Biochemist: The target is a STAS/SEC14 domain-containing protein from an unclassified Hymenobacter, possibly just one domain of it.

Target sequence: MVDFLALTHQPATSVLVARWLRAATPEELQQGYHELLSVATLHKVRYWLLDLRRRGPVSTELVQWVQQTFFPHAARELQGSIYLSYFISPDHLEQLQLQPDWFAEDQGHCLARLFTDERQATEWLSQTRQQEQVA

Starting binder, an 84-residue minibinder: SVEEEKEEFKKAVRKAKQILFPMLFLEIGSDDFNEQVEKLEKTYKKVKKAFEKVKDDFSKEEREEYEETVERLKKQLEHLKKLM

In silico complex, binder last:
Amino acid sequence: MVDFLALTHQPATSVLVARWLRAATPEELQQGYHELLSVATLHKVRYWLLDLRRRGPVSTELVQWVQQTFFPHAARELQGSIYLSYFISPDHLEQLQLQPDWFAEDQGHCLARLFTDERQATEWLSQTRQQEQVA
Amino acid sequence: SVEEEKEEFKKAVRKAKQILFPMLFLEIGSDDFNEQVEKLEKTYKKVKKAFEKVKDDFSKEEREEYEETVERLKKQLEHLKKLM
Repeated sequence: MVDFLALTHQPATSVLVARWLRAATPEELQQGYHELLSVATLHKVRYWLLDLRRRGPVSTELVQWVQQTFFPHAARELQGSIYLSYFISPDHLEQLQLQPDWFAEDQGHCLARLFTDERQATEWLSQTRQQEQVA
Repeated sequence: SVEEEKEEFKKAVRKAKQILFPMLFLEIGSDDFNEQVEKLEKTYKKVKKAFEKVKDDFSKEEREEYEETVERLKKQLEHLKKLM
């Protein structure tokens, strides 16, 4: 059990919640994503909530590795698209004047949305899961 | 062709958003942050140039939406440059 990342599988909603509890080293960041995938594979969960409010800044290299290597690998392992709610600080979005709607992209292997409200982040994942099961 | 130039414009817009996304997670004012701002500026110039080639080939409604998108990218770039 690591002290920088809390992983909680919520079987009733089929959501995996990953909460970064503090800033982590590059090695800890990669370890955390591999642990996330291990738990997701065990429970066959493709609906993830990432709580990044406490993680702190990371390098461009880490973001690129996550988007270009980790998520595609995870989607192959889970045999389906990853649906991802990024739960981030509202103050950080305000400082950057970034609009969350610009990052609602379908990239085939990963669909991601940004939220500053955990209930909305969770509700989006639930709605997406229900739509996928009907299709 | 017009359709190839429209796709070139849309691709440039997607690239600009892809450059913006990592900035959510970078330390403001860091070398990584500043490098991303520089990449965004170069890509914005491509977006603007590509839009000028095709703007009259969009429907009025599409052109107005894309004009808003290009203006949002401009304002976003200007703000991020202040944070460098």

What is the site like?

Structural biologist: It spans helices, loops and strands, with hydrophobic target residues such as Val63, Leu96, Trp102 and Phe103 among several glutamines. All structures and binding effects here are computed, not measured.

Biochemist: How would you categorise the binder substitutions L20V and F25Y?

Structural biologist: Affinity-reducing, by prediction. In the binder's first helix, Val20 loses leucine's contacts with target Trp102 and Phe103. Tyr25 keeps phenylalanine's contacts and adds a hydrogen bond to target Tyr86. The shorter Val20 may be the cost, but neither change is isolated. The starting design remains the reference.

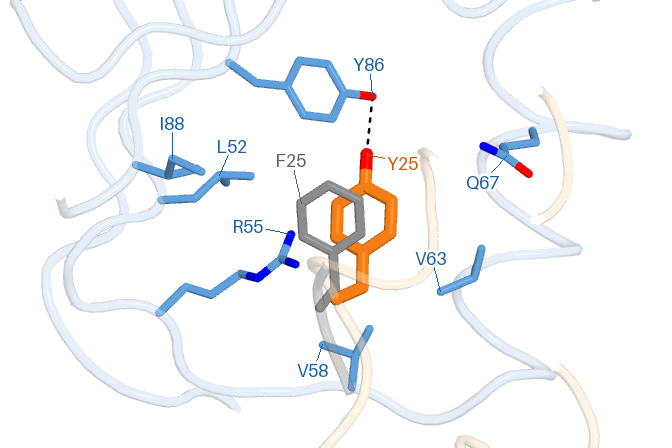
F25Y near target Leu52, Val63 and Tyr86, with the old side chain gray, the new one orange and target residues blue. Dashes in these pictures mark polar contacts in a single prediction; a bond that most other predictions lack is treated as absent in the text.

Biochemist: M23K with R72I: good or bad for binding?

Structural biologist: Bad; predicted binding drops, so the reference stays. Binder position 23 only grazes the target either way. In the third helix, Ile72 still meets target Trp102 but cannot form arginine's salt bridge with Asp101, a plausible cause.

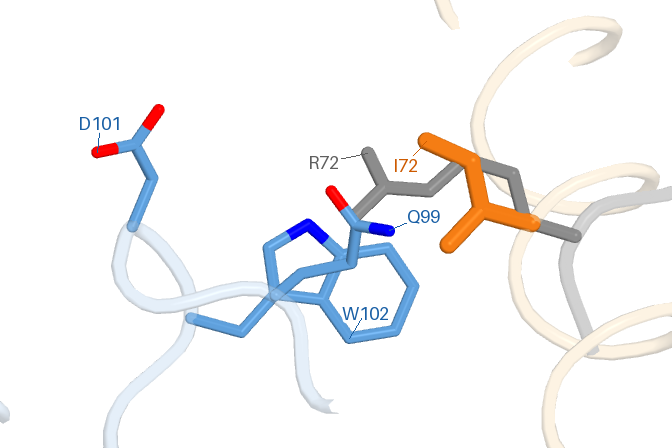
R72I beside target Gln99, Asp101 and Trp102.

Biochemist: Are R14K and F21L harmful or helpful to the complex?

Structural biologist: Roughly neutral in the prediction, and not kept. Binder position 14 makes no lasting contact. Leu21 retains target Phe103 but loses Val63, Gln67 and Tyr86. New contacts elsewhere, such as binder Leu24 with target Ile88, may compensate.

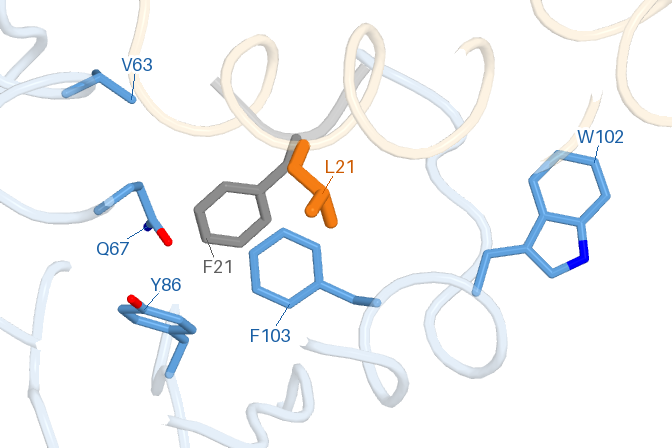
F21L among target Val63, Gln67, Tyr86 and Phe103.

Biochemist: Is P22Y expected to enhance or reduce affinity?

Structural biologist: It is expected to enhance it. Proline, in the binder's first helix, touches only target Val63. Tyrosine also lies against Gln64 and Gln67 and hydrogen-bonds to Gln68. A broad ring with a polar tip seems to suit this glutamine-rich helix. This variant becomes the reference.

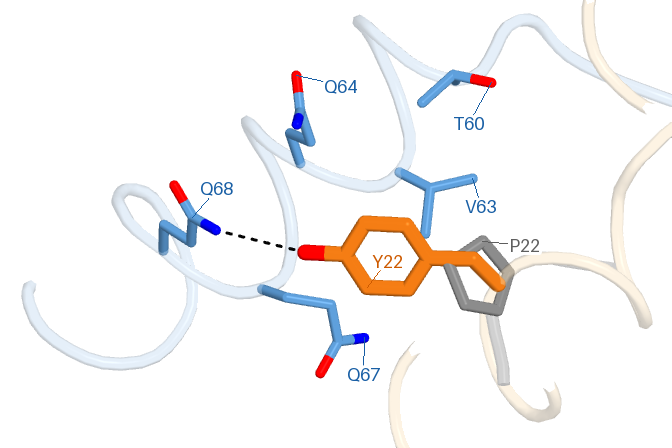
P22Y alongside target Val63, Gln64, Gln67 and Gln68.

Biochemist: How do L26N and I28L alter the interaction?

Structural biologist: The predicted interaction is greatly diminished, and both are dropped. In the binder's loop, Leu26 rests on target Ser59 and Thr60, and Ile28 on Gln95 and Leu96. The variant cannot be placed reliably, so no new contacts explain the loss.

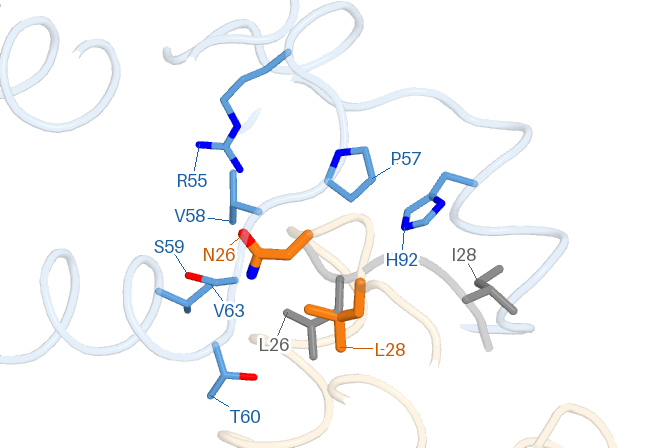
L26N and I28L overlaid on the earlier design's pose, near target Pro57, Ser59 and Thr60.

Biochemist: Which category fits Q76L with L80E?

Structural biologist: Predicted affinity-enhancing, making this the reference. In the binder's third helix, Leu76 gives up glutamine's hydrogen bond to the target's Leu96 backbone but nestles against Gln97, Leu98 and Trp102. Glu80 also makes firmer contact with Leu96. Hydrophobic burial probably helps, though the credit cannot be divided.

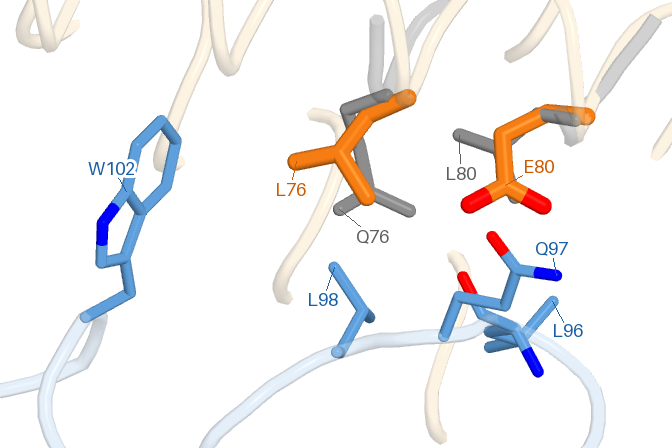
Q76L and L80E by target Leu96, Gln97, Leu98 and Trp102.

Biochemist: Are F21V and Y22T a good idea?

Structural biologist: No, predicted binding drops, and the reference stands. Binder Val21 keeps only target Phe103, while Thr22 keeps only Val63, losing the hydrogen bond to Gln68. These short side chains apparently cannot cover what the two rings do.

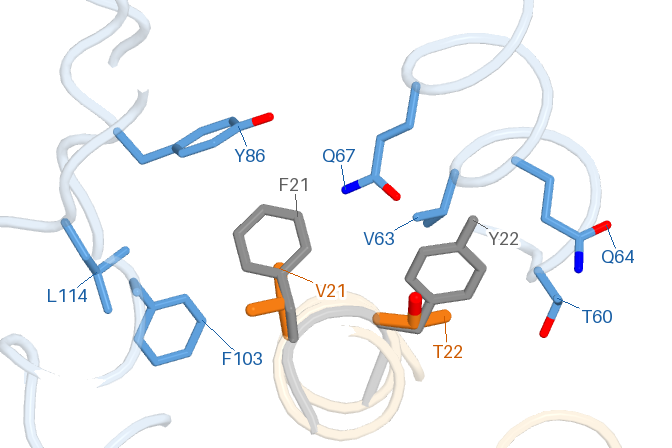
Y22T and F21V facing target Val63, Gln64, Tyr86 and Phe103.

Biochemist: Do M23I and L26A help or harm?

Structural biologist: They are predicted to help, and carry forward. Binder position 23 stays marginal, and Ala26 loses leucine's contact with target Ser59. Elsewhere, binder Gln18 and Tyr22 gain hydrogen bonds to target Gln67 and Gln64, while some packing is lost. The binder may settle differently, but the substituted residues' contacts don't explain the gain.

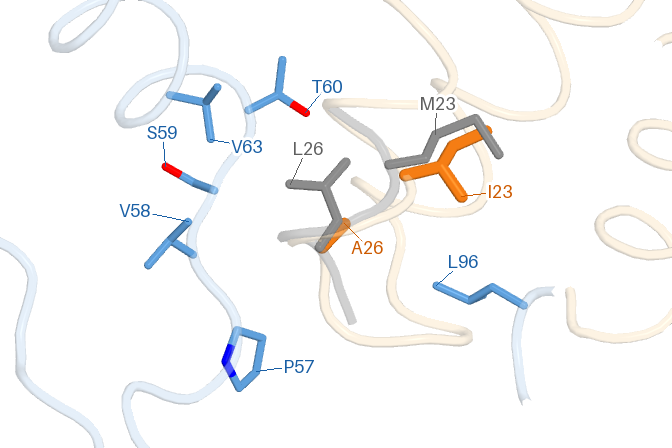
L26A and M23I near target Pro57, Val58, Ser59 and Leu96.

Biochemist: What is expected of F21L with Y22A?

Structural biologist: A large reduction in predicted affinity, so neither is kept. Binder Leu21 holds only target Gln67, and Ala22 merely brushes Val63, without tyrosine's hydrogen bond to Gln64. Since F21L is tolerated in an earlier setting, losing the tyrosine, or both rings together, probably matters more.

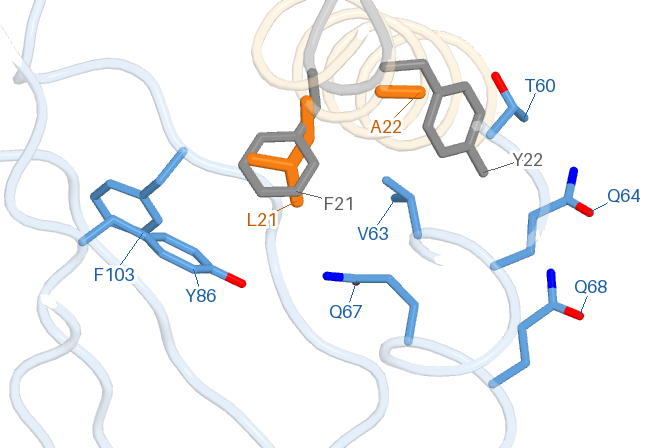
F21L and Y22A opposite target Val63, Gln64, Gln67 and Phe103.

Biochemist: What do F33R and R72Y do to the interaction?

Structural biologist: They sharply diminish it in the model, and the reference stays. Arg33, in the binder's second helix, nearly loses phenylalanine's hydrophobic contact with target Leu96. Tyr72 hydrogen-bonds to the target backbone at Gln97 and Gln99 but forfeits the Asp101 salt bridge. Either loss could be responsible.

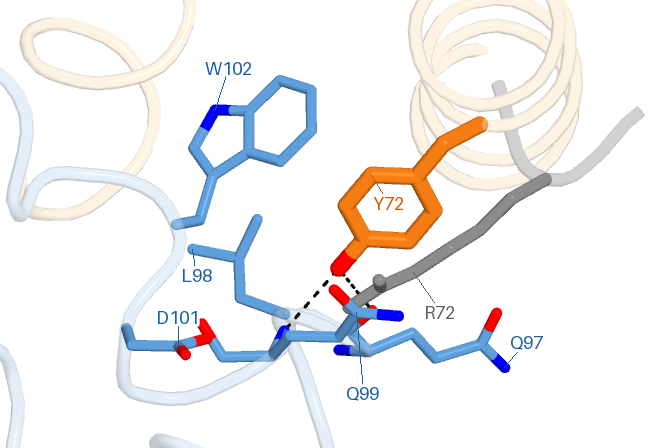
R72Y near target Gln97, Gln99, Asp101 and Trp102.

Biochemist: How would you class H79S?

Structural biologist: Affinity-neutral as computed, and not adopted. Binder His79 hydrogen-bonds to target Gln97 and the Gln95 backbone and touches Leu96; serine retains only packing with Gln97. Those bonds may add little, perhaps because water can replace them.

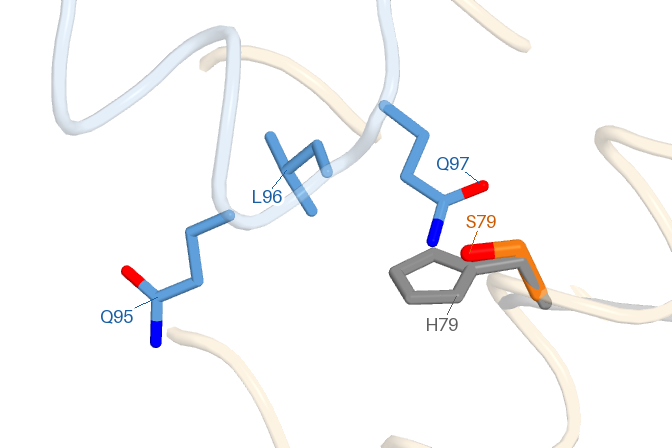
H79S beside target Gln95, Leu96 and Gln97.

Biochemist: Is K60E good or bad for binding?

Structural biologist: Neither; predicted binding holds steady, as does the reference. This position in the binder's third helix has no persistent target contact with either charge.

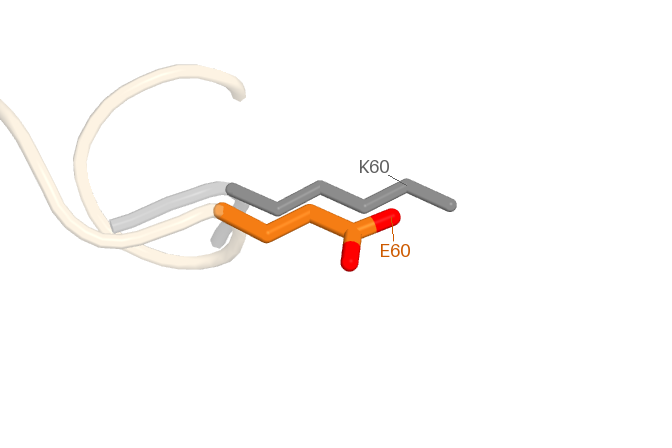
K60E, with no target residue close enough to draw.

Biochemist: Is E78K harmful or helpful?

Structural biologist: Roughly neutral by prediction, and not retained. Although next to binder His79, neither glutamate nor lysine engages the target, plausibly because neighbours on a helix point in different directions.

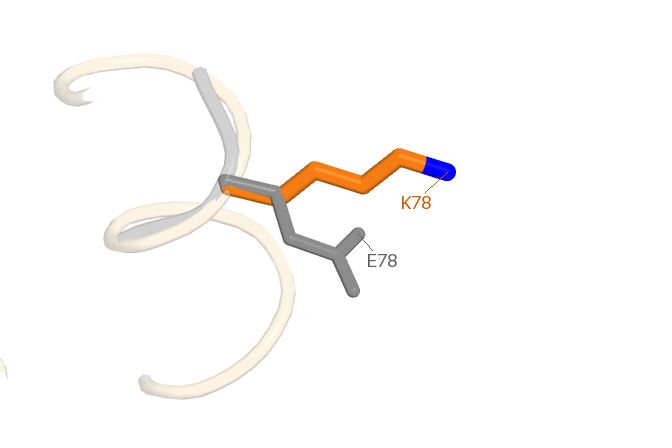
E78K, with no target residue in close range.

Biochemist: Should E7R enhance or reduce affinity?

Structural biologist: It is expected to do neither, leaving the reference unchanged. Early in the binder's first helix, neither side chain finds a steady target partner.

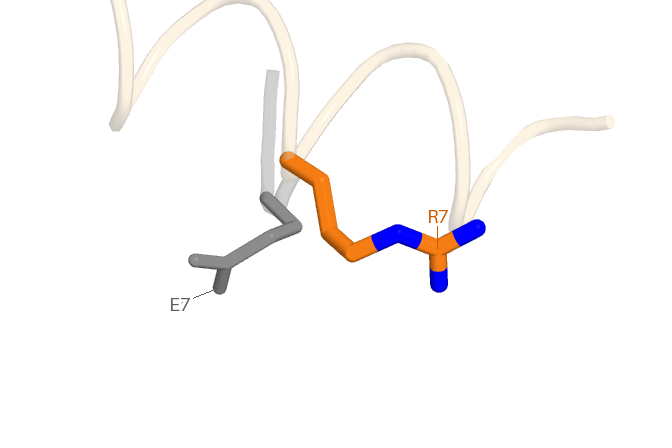
E7R, too far from the target for any of its residues to appear.

Biochemist: How is the interaction affected by F25Y with D32P?

Structural biologist: It is greatly diminished in the prediction, with no dependable binding arrangement, so both are discarded. In the reference, binder Phe25 sits among target Leu52, Val58, Val63 and Ile88, and Asp32 hydrogen-bonds to Thr60. Proline cannot supply those bonds and may distort the second helix, but the added hydroxyl at 25 could also contribute.

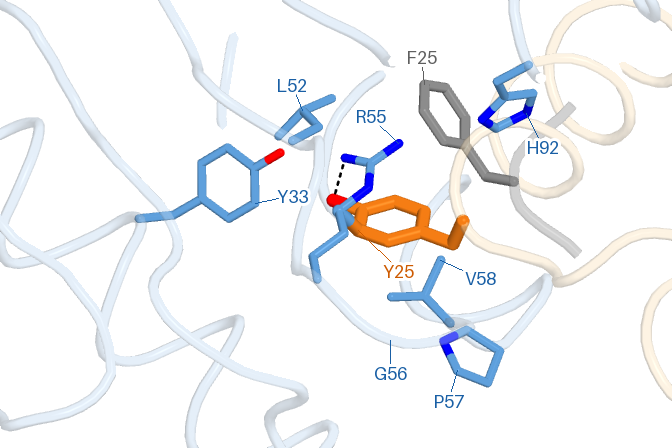
F25Y near target Leu52, Arg55, Val58 and His92.

Biochemist: Where would you categorise F21D?

Structural biologist: Strongly affinity-reducing by prediction, and not kept. Binder Phe21 lies against target Val63, Gln67, Tyr86 and Phe103; with aspartate, no trustworthy complex emerges. Burying a charge in that largely hydrophobic patch is probably costly.

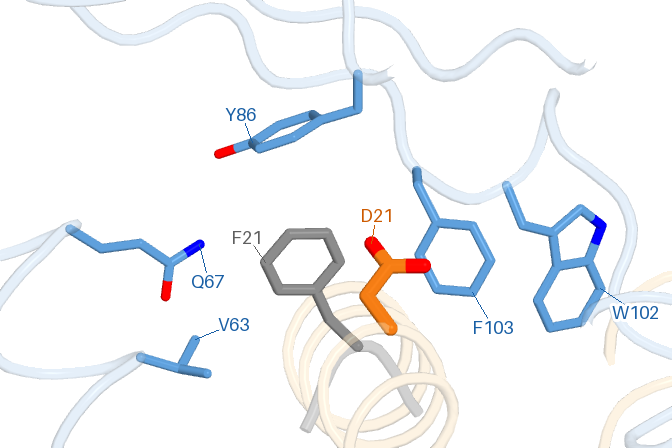
F21D overlaid on the earlier design's pose, among target Val63, Tyr86 and Phe103.

Biochemist: Which design is best overall?

Structural biologist: The one carrying P22Y, M23I, L26A, Q76L and L80E. Its predicted binding is far better than the start's, and its interface is modelled with confidence.

Final sequence: SVEEEKEEFKKAVRKAKQILFYILFAEIGSDDFNEQVEKLEKTYKKVKKAFEKVKDDFSKEEREEYEETVERLKKLLEHEKKLM

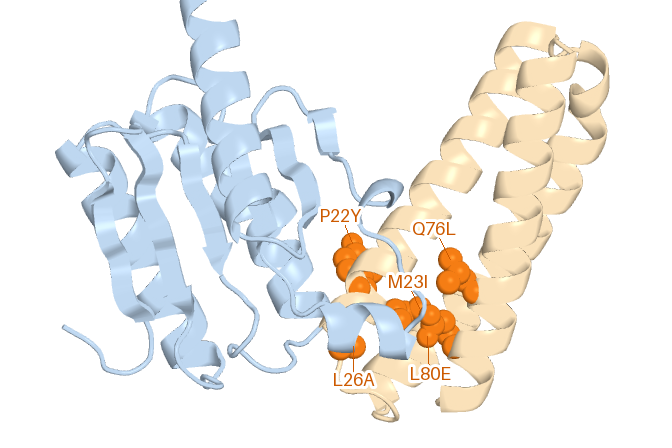
The final complex, target pale blue and binder pale orange, with side chains that differ from the start as orange spheres.

Biochemist: So what does this target want from a binder?

Structural biologist: The predictions favor a hydrophobic core of binder Leu20, Phe21, Leu24 and Phe25, covering target Val63, Leu98 and Phe103, with backbone hydrogen bonds to Val58 and His92. Beside it, tyrosine at binder position 22 suits the glutamine-rich helix, the only gain traced to a single substitution.

On evidence from paired substitutions, they also favor binder Leu76 against target Leu98 and Trp102, Arg72 for Asp101, Phe33 on Leu96, Asp32 for Thr60, and alanine at 26. Binder positions 7, 60 and 78 tolerate charge reversal, and 79 tolerates serine. Avoid aspartate at 21, shrinking both 21 and 22, and probably proline at 32 or losing the positive charge at 72.